# Nanobody variants against a baseplate J/gp47 family protein

The target is a baseplate J/gp47 family protein from Enterobacteriaceae, possibly one domain of it.

Target sequence: SREPMIDYLGELVGVYRLAAQPATTTLQFSVDEALTIDVLIPAGTRVSASDSVIFATDTDVVLKAGLLLVNVTSTCTEPGTAGNGWQPAQVSQLLDEIDNVNLLVSNLMASSGGSEQE

Starting nanobody, numbered sequentially along its chain: EVQLVESGGGLVRAGGSLRLSCAASLRSSSIMMEGAGWFRQDPGKEREFVAAIRTINLYRSYPDSVKGRFTISKDNARNAVYLQMNNLKPEDTAVYYCAVQVLPEGGVEIEEYWGQGTQVTVSS

Computed backbone of the complex, before any changes:
């Protein structure tokens, strides 16, 4: 039931819809051979699981010269459940060019957390 | 959860050789060393990588300044990483550090561990 509209604004307070949520996963960027320069992987870097399922990195991350790996959380670009269930290594096609470096990328865990609007 | 013990540094004349060792104590066989490397630093300068090895494919990397003279290797049974340094030059004088990147089983965060450093001094 709804509360009466005694508070000037009425029933706006009692009616919520949960917004659709995108799936998330953690991505590992790597190189087979260490680089001599630091490489910035900017927030929003896109990695696809399929033609229609793309994850974007949540934050800037730097692959430091001499190191081989860096991890960053990522979020599916579309809300909803289509981003769920992509198993490790299925989110692996780098869509953006990063400093002309041959970066490898893979998700470390199954993507999850996507939901439809209620 | 990872301890690194470096050894093998010292004083050597130009043209000589040294072998550095870095023993990693991993708490569990399920912890994977994903990558390892050697870095060096002179006082007042930036740290420079000098060798790296990727565990999954054993690819080795070196900057031009040491390529052909330095060789990184890994002993999986001992969880040890080595740096063979040949034909040493005075400009190779530095504190040398090993570093490893590990991914704990079930974890998603890369952990980086660094040794305390070992001095290499090359006299002319």
């Amino acid at each position: 039931s709804r509360e009466p509209m005694i508070d000037y604004l009425g029933e706006l307070v009692g009616v919520y819809r949960l917004a659709a949520q995108p799936a998330t996963t953690t991505l590992q960027f790597s190189v087979d051979e260490a680089l001599t320069i630091d490489v910035l992987i900017p927030a929003g870097t896109r990695v696809s699981a399929s033609d229609s399922v793309i994850f974007a990195t949540d934050t800037d991350v730097v692959l430091k010269a001499g190191l081989l790996l860096v991890n960053v959380t990522s979020t599916c670009t579309e809300p909803g459940t289509a981003g769920n269930g992509w198993q490790p290594a299925q989110v692996s096609q780098l869509l953006d060019e990063i400093d002309n470096v041959n970066l490898l990328v893979s998700n470390l865990m199954a993507s999850s957390g996507g939901s439809e609007q209620e | 959860e990872v301890q690194l013990v470096e050894s093998g540094g010292g004083l050597v004349r130009a043209g000589g050789s040294l072998r550095l060792s870095c023993a990693a104590s991993l708490r569990s066989s399920s912890i994977m060393m994903e990558g390892a490397g050697w870095f060096r630093q002179d006082p007042g300068k930036e740290r420079e990588f000098v060798a790296a090895i990727r565990t999954i494919n054993l690819y080795r990397s070196y900057p031009d300044s040491v390529k052909g003279r330095f060789t990184i290797s890994k002993d999986n049974a001992r969880n040890a990483v080595y740096l063979q340094m040949n034909n040493l030059k005075p400009e190779d004088t530095a504190v040398y550090y090993c570093a490893v990147q590990v991914l704990p089983e079930g974890g998603v965060e890369i952990e980086e561990y660094w040794g305390q450093g070992t001095q290499v001094t090359v006299s002319s």

Every structure and binding outcome described here is computed, and none has been measured in an experiment.

## Glutamate 34 to glycine, alanine 36 to leucine, glutamate 109 to threonine

Does changing glutamate 34 to glycine, alanine 36 to leucine and glutamate 109 to threonine give this binder better affinity for the target than the starting design has?

No, the predicted affinity is far poorer, and the starting design remains the incumbent. In CDR1, the binder's Glu34 lies against target Leu69, while Ala36 just reaches target Leu68. Glu109, in CDR3, grazes target Asn71. The model cannot place the variant with confidence. Glycine has no side chain to cover Leu69, which may contribute, but the three edits cannot be separated.

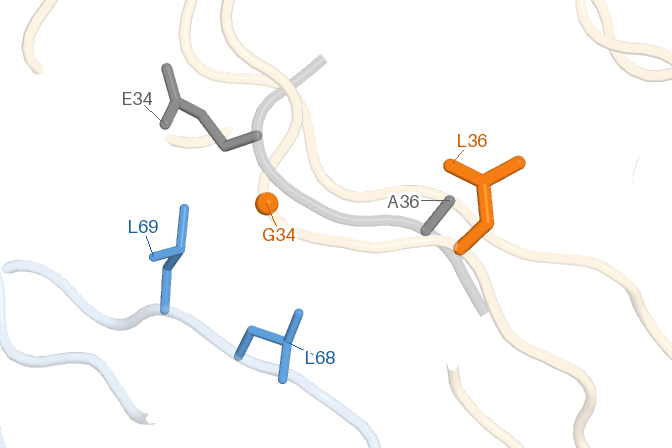
Glutamate 34 to glycine and alanine 36 to leucine near target Leu68 and Leu69, with old side chains gray, new ones orange and target residues blue. Here and below, any dashes link polar atoms that lie close in one sampled model; the discussion ignores those that don't recur across predictions.

## Isoleucine 53 to leucine, serine 61 to phenylalanine

What happens to affinity for the target when isoleucine 53 becomes leucine and serine 61 becomes phenylalanine, both in CDR2?

Affinity falls sharply in the prediction, so the incumbent stays. Its Ser61 nestles against target Glu33 and Ala34, and its side chain hydrogen-bonds to the backbone of Ala34. Ile53 makes only slight contact with target Leu68. Phenylalanine is much bulkier than serine and cannot make that hydrogen bond, a likely reason for the loss, though the leucine edit came with it.

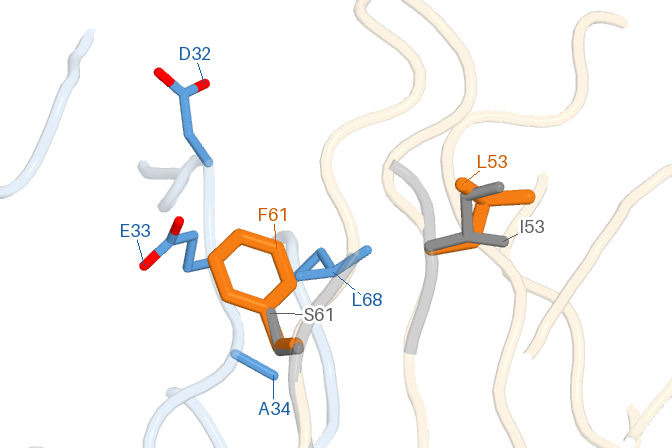
Serine 61 to phenylalanine and isoleucine 53 to leucine, laid onto the earlier design's pose near target Asp32, Glu33, Ala34 and Leu68.

## Glycine 35 to alanine, tyrosine 59 to arginine, glutamate 112 to aspartate

Does combining glycine 35 to alanine, tyrosine 59 to arginine and glutamate 112 to aspartate hurt the binder's binding?

No, it is predicted to help, and all three edits carry forward in a new incumbent. In CDR2, Tyr59 already rests on target Asp32 and Glu33; Arg59 stays there and adds a salt bridge with Glu33. In CDR1, Ala35 now sits against target Leu68, which Gly35 only brushed. Residue 112, in CDR3, keeps its marginal contact with target Leu67. A positive charge facing two acids plausibly helps, but the gain belongs to the trio.

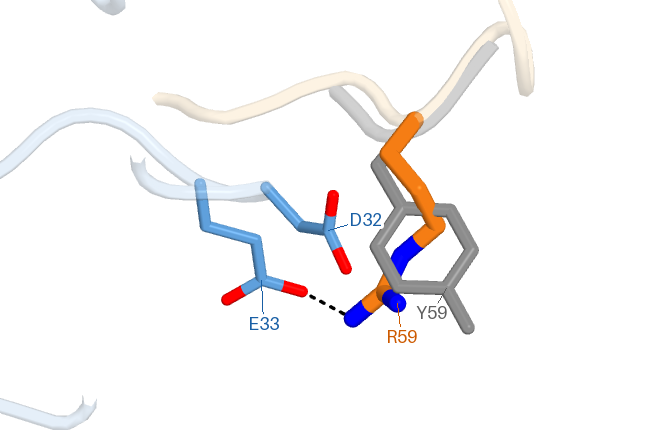
Tyrosine 59 to arginine beside target Asp32 and Glu33.

## Serine 61 to threonine, leucine 103 to aspartate

How would serine 61 to threonine and leucine 103 to aspartate change the interaction with the target?

They would weaken it greatly, according to the model, and the incumbent is kept. Ser61 is the CDR2 residue that holds target Ala34's backbone and touches Glu33. Leu103, in CDR3, has a glancing contact with target Asn71. Threonine keeps the hydroxyl but is larger, while aspartate replaces a greasy side chain with a charged one. Either change could be to blame, and the variant has no reliable pose to decide between them.

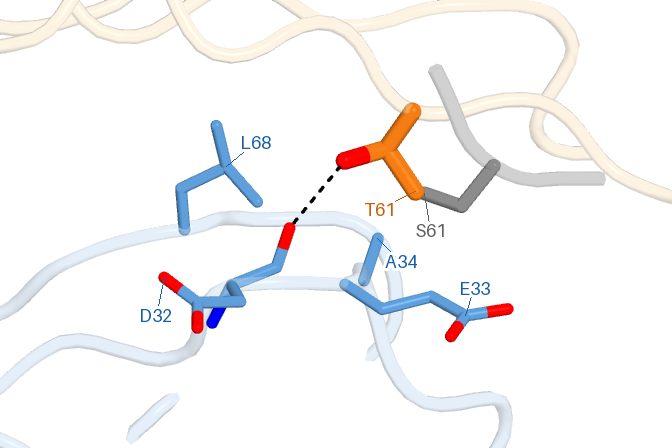
Serine 61 to threonine near target Asp32, Glu33, Ala34 and Leu68.

## Alanine 35 to glycine, arginine 54 to glycine

Does changing alanine 35 and arginine 54 both to glycine give the binder better affinity for the target than the incumbent has?

No, much poorer affinity is predicted, and the incumbent stands. Arg54, in CDR2, is its busiest residue: it forms a salt bridge with target Asp32, hydrogen-bonds to Ser30 and the backbone of Val31, and lies over Leu68. Ala35 covers Leu68 too. Glycine can supply none of these side-chain contacts, which probably explains much of the drop, although the share of each edit is unknown.

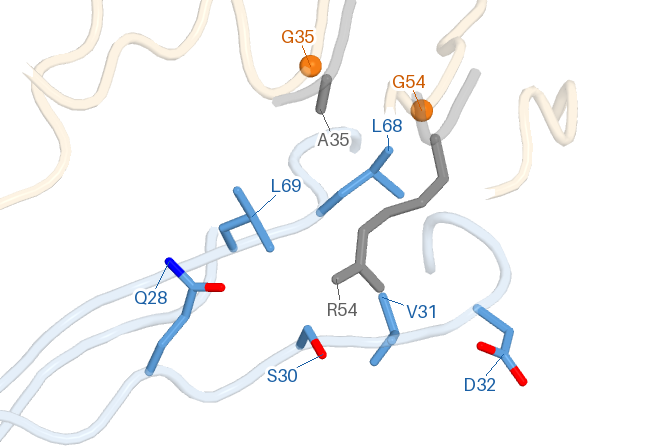
Arginine 54 to glycine and alanine 35 to glycine, with target Gln28, Ser30, Val31, Asp32, Leu68 and Leu69.

## Alanine 35 to threonine, glutamine 101 to valine

What happens to affinity for the target when alanine 35 becomes threonine and glutamine 101 becomes valine?

Affinity is expected to fall a long way, leaving the incumbent in place. The CDR3 residue Gln101 lies on target Leu67 and Leu69, and its side chain hydrogen-bonds to the backbone of Leu68 and Leu69. Valine's side chain cannot form hydrogen bonds, so that link is presumably lost. Threonine is also larger than the alanine set against Leu68, and the pair does not show which edit matters more.

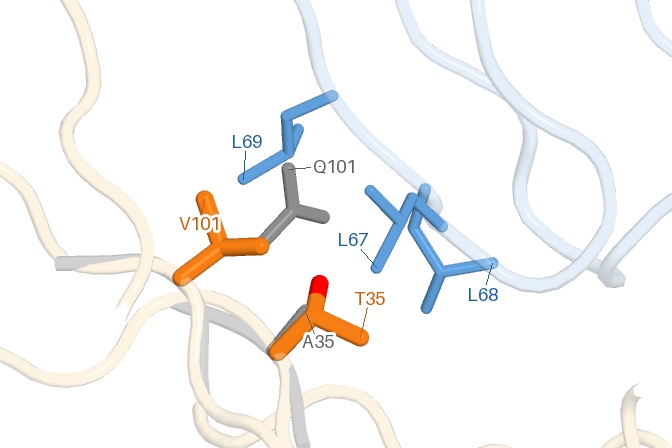
Glutamine 101 to valine and alanine 35 to threonine, laid onto the earlier design's pose by target Leu67, Leu68 and Leu69.

## Glutamate 109 to aspartate, isoleucine 110 to leucine

Does pairing glutamate 109 to aspartate with isoleucine 110 to leucine, both in CDR3, hurt the binder's binding?

No, it is predicted to help, and both edits join the incumbent. Ile110 sits on target Leu69 and Asn71; Leu110 keeps both and also reaches Val70. Asp109 gives up the faint touch that Glu109 had on Asn71. The extra greasy contact with Val70 is a plausible source of the gain, though the edits were not tested apart.

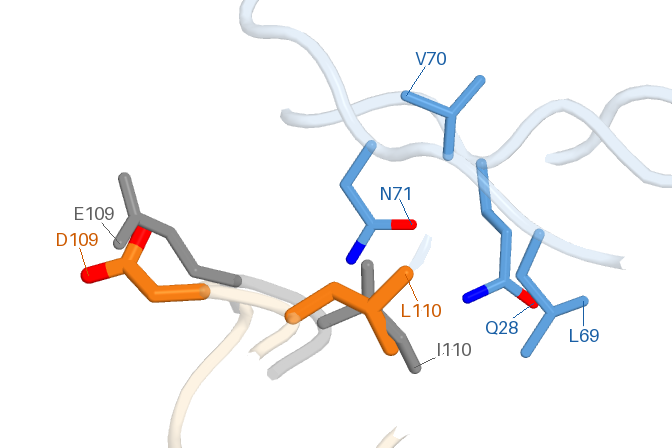
Isoleucine 110 to leucine and glutamate 109 to aspartate, with target Gln28, Leu69, Val70 and Asn71.

## Isoleucine 53 to leucine, arginine 54 to tyrosine

How would isoleucine 53 to leucine and arginine 54 to tyrosine change the interaction with the target?

They would weaken it severely, by the model's estimate, so the incumbent is unchanged. Its Arg54 still pairs with target Asp32, hydrogen-bonds to Ser30 and covers Leu68. Tyrosine offers an aromatic ring but no positive charge for Asp32, a probable cost. Ile53 has little contact to lose, yet its part in the result remains untested.

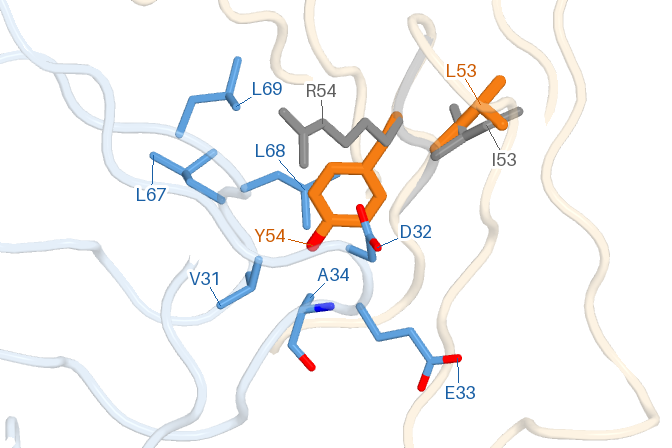
Arginine 54 to tyrosine and isoleucine 53 to leucine, laid onto the earlier design's pose near target residues Val31 to Ala34 and Leu67 to Leu69.

## Arginine 60 to aspartate, valine 102 to alanine

Does changing arginine 60 to aspartate and valine 102 to alanine give the binder better affinity for the target than the incumbent has?

Yes, better affinity is predicted, and both edits are carried forward. The contacts do not explain why. Arg60, in CDR2, only skims target Glu33, and Asp60 has no lasting contact. Residue 102, in CDR3, has none before or after.

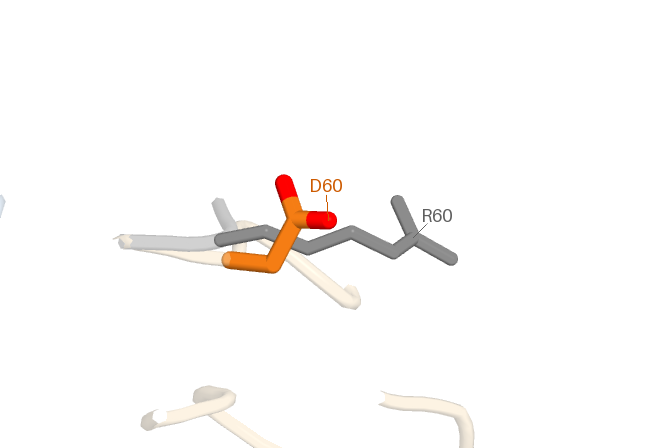
Arginine 60 to aspartate, with no target residue close enough to be drawn.

## Arginine 54 to proline, glutamine 101 to glutamate

What happens to affinity for the target when arginine 54 becomes proline and glutamine 101 becomes glutamate?

Affinity drops steeply in the prediction, and the incumbent holds its place. In its current pose, Arg54 lies across target Leu68 and Leu69 without the earlier polar links. Gln101 still hydrogen-bonds to the backbone of those two leucines. Proline is shorter and more rigid than arginine, and glutamate brings a negative charge among leucines; either may contribute.

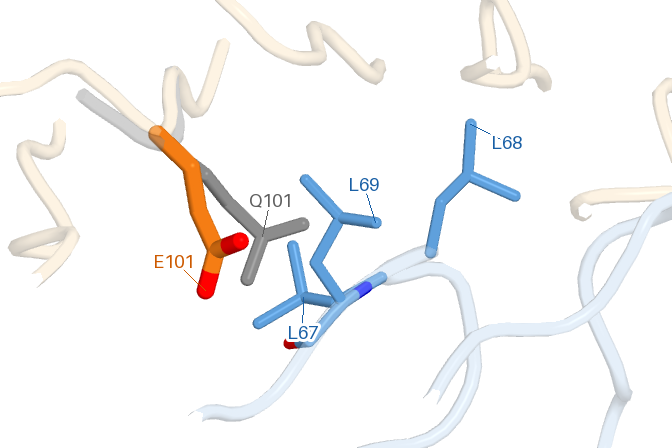
Glutamine 101 to glutamate, laid onto the earlier design's pose near target Leu67, Leu68 and Leu69.

## Alanine 52 to leucine, arginine 54 to proline

Does introducing alanine 52 to leucine with arginine 54 to proline, both in CDR2, hurt the binder's binding?

Yes, it is predicted to hurt binding badly, and the incumbent stays. Ala52 fits against target Leu68, next to the area Arg54 covers on Leu68 and Leu69. Leucine may be too large for the space alanine fills, while proline loses arginine's long reach. The pair leaves their separate effects open.

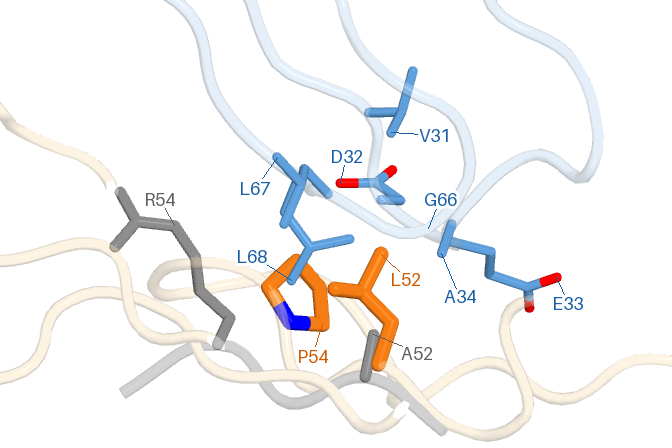
Alanine 52 to leucine and arginine 54 to proline, laid onto the earlier design's pose near target Val31 to Ala34 and Gly66 to Leu68.

## Methionine 32 to serine, valine 108 to leucine

How would methionine 32 to serine and valine 108 to leucine change the interaction with the target?

They likely wouldn't change it: predicted affinity is about equal, and the incumbent is retained without these edits. Met32, in CDR1, has no stable target contact, and neither does Ser32. In CDR3, Val108 meets target Thr26, Leu108 and Met109, and its backbone hydrogen-bonds to Asn71. The binder's Leu108 preserves all of this, as might be expected when one greasy side chain replaces another.

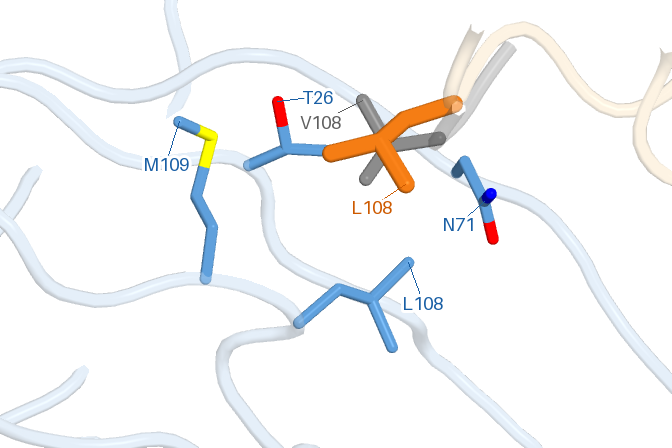
Valine 108 to leucine beside target Thr26, Asn71, Leu108 and Met109.

## Methionine 33 to isoleucine, glutamate 34 to aspartate

Does changing methionine 33 to isoleucine and glutamate 34 to aspartate, neighbors in CDR1, give the binder better affinity for the target than the incumbent has?

No, far poorer affinity is predicted, and the incumbent remains. Asp34 still rests on target Leu69, as Glu34 does, and residue 33 has no steady contact either way. The binder's pose shifts, however. Aspartate keeps the charge but is shorter, which might matter, yet the listed contacts alone do not account for so large a loss.

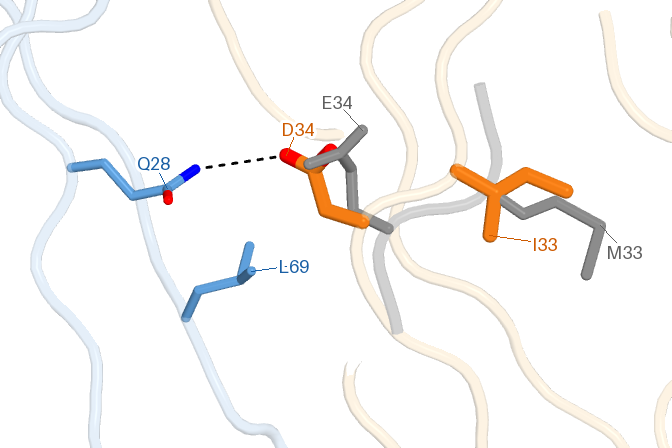
Glutamate 34 to aspartate and methionine 33 to isoleucine, with target Gln28 and Leu69.

## Isoleucine 53 to leucine, arginine 54 to valine

What happens to affinity for the target when isoleucine 53 becomes leucine and arginine 54 becomes valine?

Affinity is predicted to fall heavily, so neither edit is kept. Arg54 spreads over target Leu68 and Leu69. Valine is greasy enough for leucines but much shorter, so it probably covers less of them. Ile53 again has only a weak touch on Leu68, and its edit is once more tied to a change at position 54.

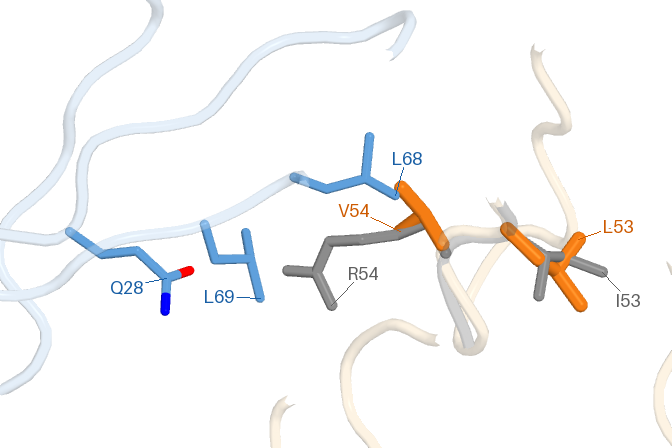
Arginine 54 to valine and isoleucine 53 to leucine, laid onto the earlier design's pose near target Gln28, Leu68 and Leu69.

## Glutamate 34 to threonine, arginine 59 to glutamine, leucine 110 to isoleucine

Does the combination of glutamate 34 to threonine, arginine 59 to glutamine and leucine 110 to isoleucine hurt the binder's binding?

Yes, a large loss of binding is predicted, and the incumbent survives intact. Three contacts are disturbed at once: Glu34 on target Leu69, Arg59 in a salt bridge with target Asp32, and Leu110 on Leu69, Val70 and Asn71. Glutamine is uncharged and cannot keep the salt bridge, one likely cost among three inseparable edits.

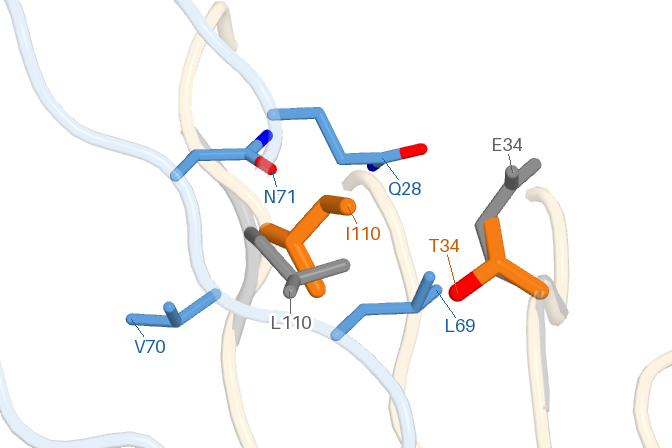
Leucine 110 to isoleucine and glutamate 34 to threonine, laid onto the earlier design's pose near target Gln28, Leu69, Val70 and Asn71.

## Arginine 54 to proline, valine 108 to glutamate, leucine 110 to alanine

How would arginine 54 to proline, valine 108 to glutamate and leucine 110 to alanine change the interaction with the target?

They would weaken it drastically, the model suggests, and the incumbent is kept. Val108 sits among target Thr26, Leu108 and Met109, where glutamate would put a charge beside greasy side chains. Alanine is too small to cover what Leu110 does, and proline shortens the reach at position 54. All three plausibly count against the variant, in unknown proportions.

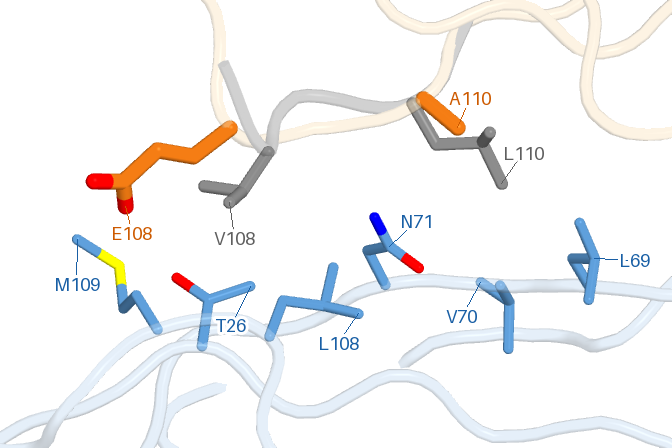
Valine 108 to glutamate and leucine 110 to alanine, laid onto the earlier design's pose near target Thr26, Leu69, Val70, Asn71, Leu108 and Met109.

## Glutamine 101 to aspartate, leucine 110 to phenylalanine

Does changing glutamine 101 to aspartate and leucine 110 to phenylalanine give the binder better affinity for the target than the incumbent has?

No, the predicted affinity is far poorer, and the incumbent stands. Aspartate is shorter than Gln101 and charged, a poor match for target Leu67 and Leu69. Phenylalanine is bulkier than the Leu110 that fits against Leu69, Val70 and Asn71. Either could disrupt the CDR3 contacts, and no trustworthy pose shows which does.

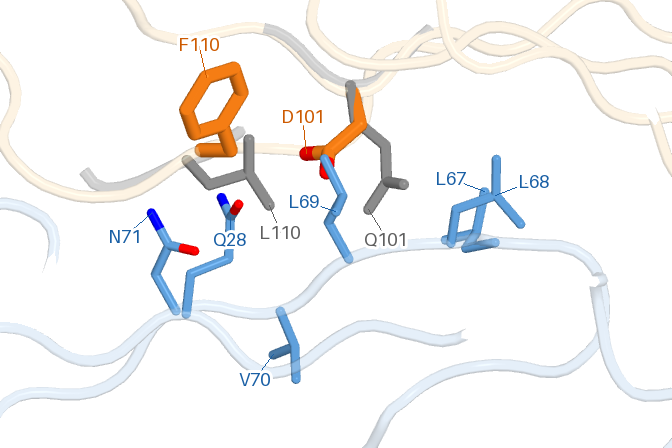
Glutamine 101 to aspartate and leucine 110 to phenylalanine, laid onto the earlier design's pose near target Gln28 and Leu67 to Asn71.

## The best design overall

The last incumbent, formed by arginine 60 to aspartate and valine 102 to alanine on top of the earlier gains, is the best overall. It is predicted to bind far better than the starting design, with a confidently modelled interface.

Final nanobody: EVQLVESGGGLVRAGGSLRLSCAASLRSSSIMMEAAGWFRQDPGKEREFVAAIRTINLRDSYPDSVKGRFTISKDNARNAVYLQMNNLKPEDTAVYYCAVQALPEGGVDLEDYWGQGTQVTVSS

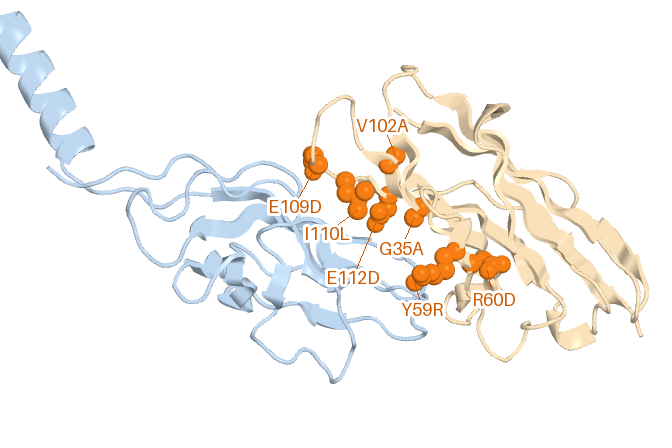
The whole final complex, with the target pale blue, the binder pale orange and the side chains that differ from the start shown as orange spheres.

## What this target wants from a binder

The predictions favor close cover of target Leu67, Leu68 and Leu69. On the binder, small alanines at positions 35 and 52 suit Leu68, and a long arginine at 54 spans Leu68 and Leu69. Glutamine at 101 adds hydrogen bonds to the leucines' backbone, and glutamate at 34 rests on Leu69. Every replacement tried for these residues in the incumbent came out far worse, but always alongside another edit, so the importance of each position is likely rather than proven.

Beside the leucines, target Asp32 and Glu33 favor a positive charge at binder position 59 and a small serine at 61, whose side chain also holds Ala34's backbone. At the other end, position 108 favors a greasy side chain, with valine and leucine about equal. Position 110 seems to prefer leucine, though isoleucine also served in the starting design.

The predictions advise against bulk at position 61, negative charge at 101 or 108, and shortened side chains at 54. The framework residues Phe39 and Phe49 also touch the target, but they were never varied, so their value is untested.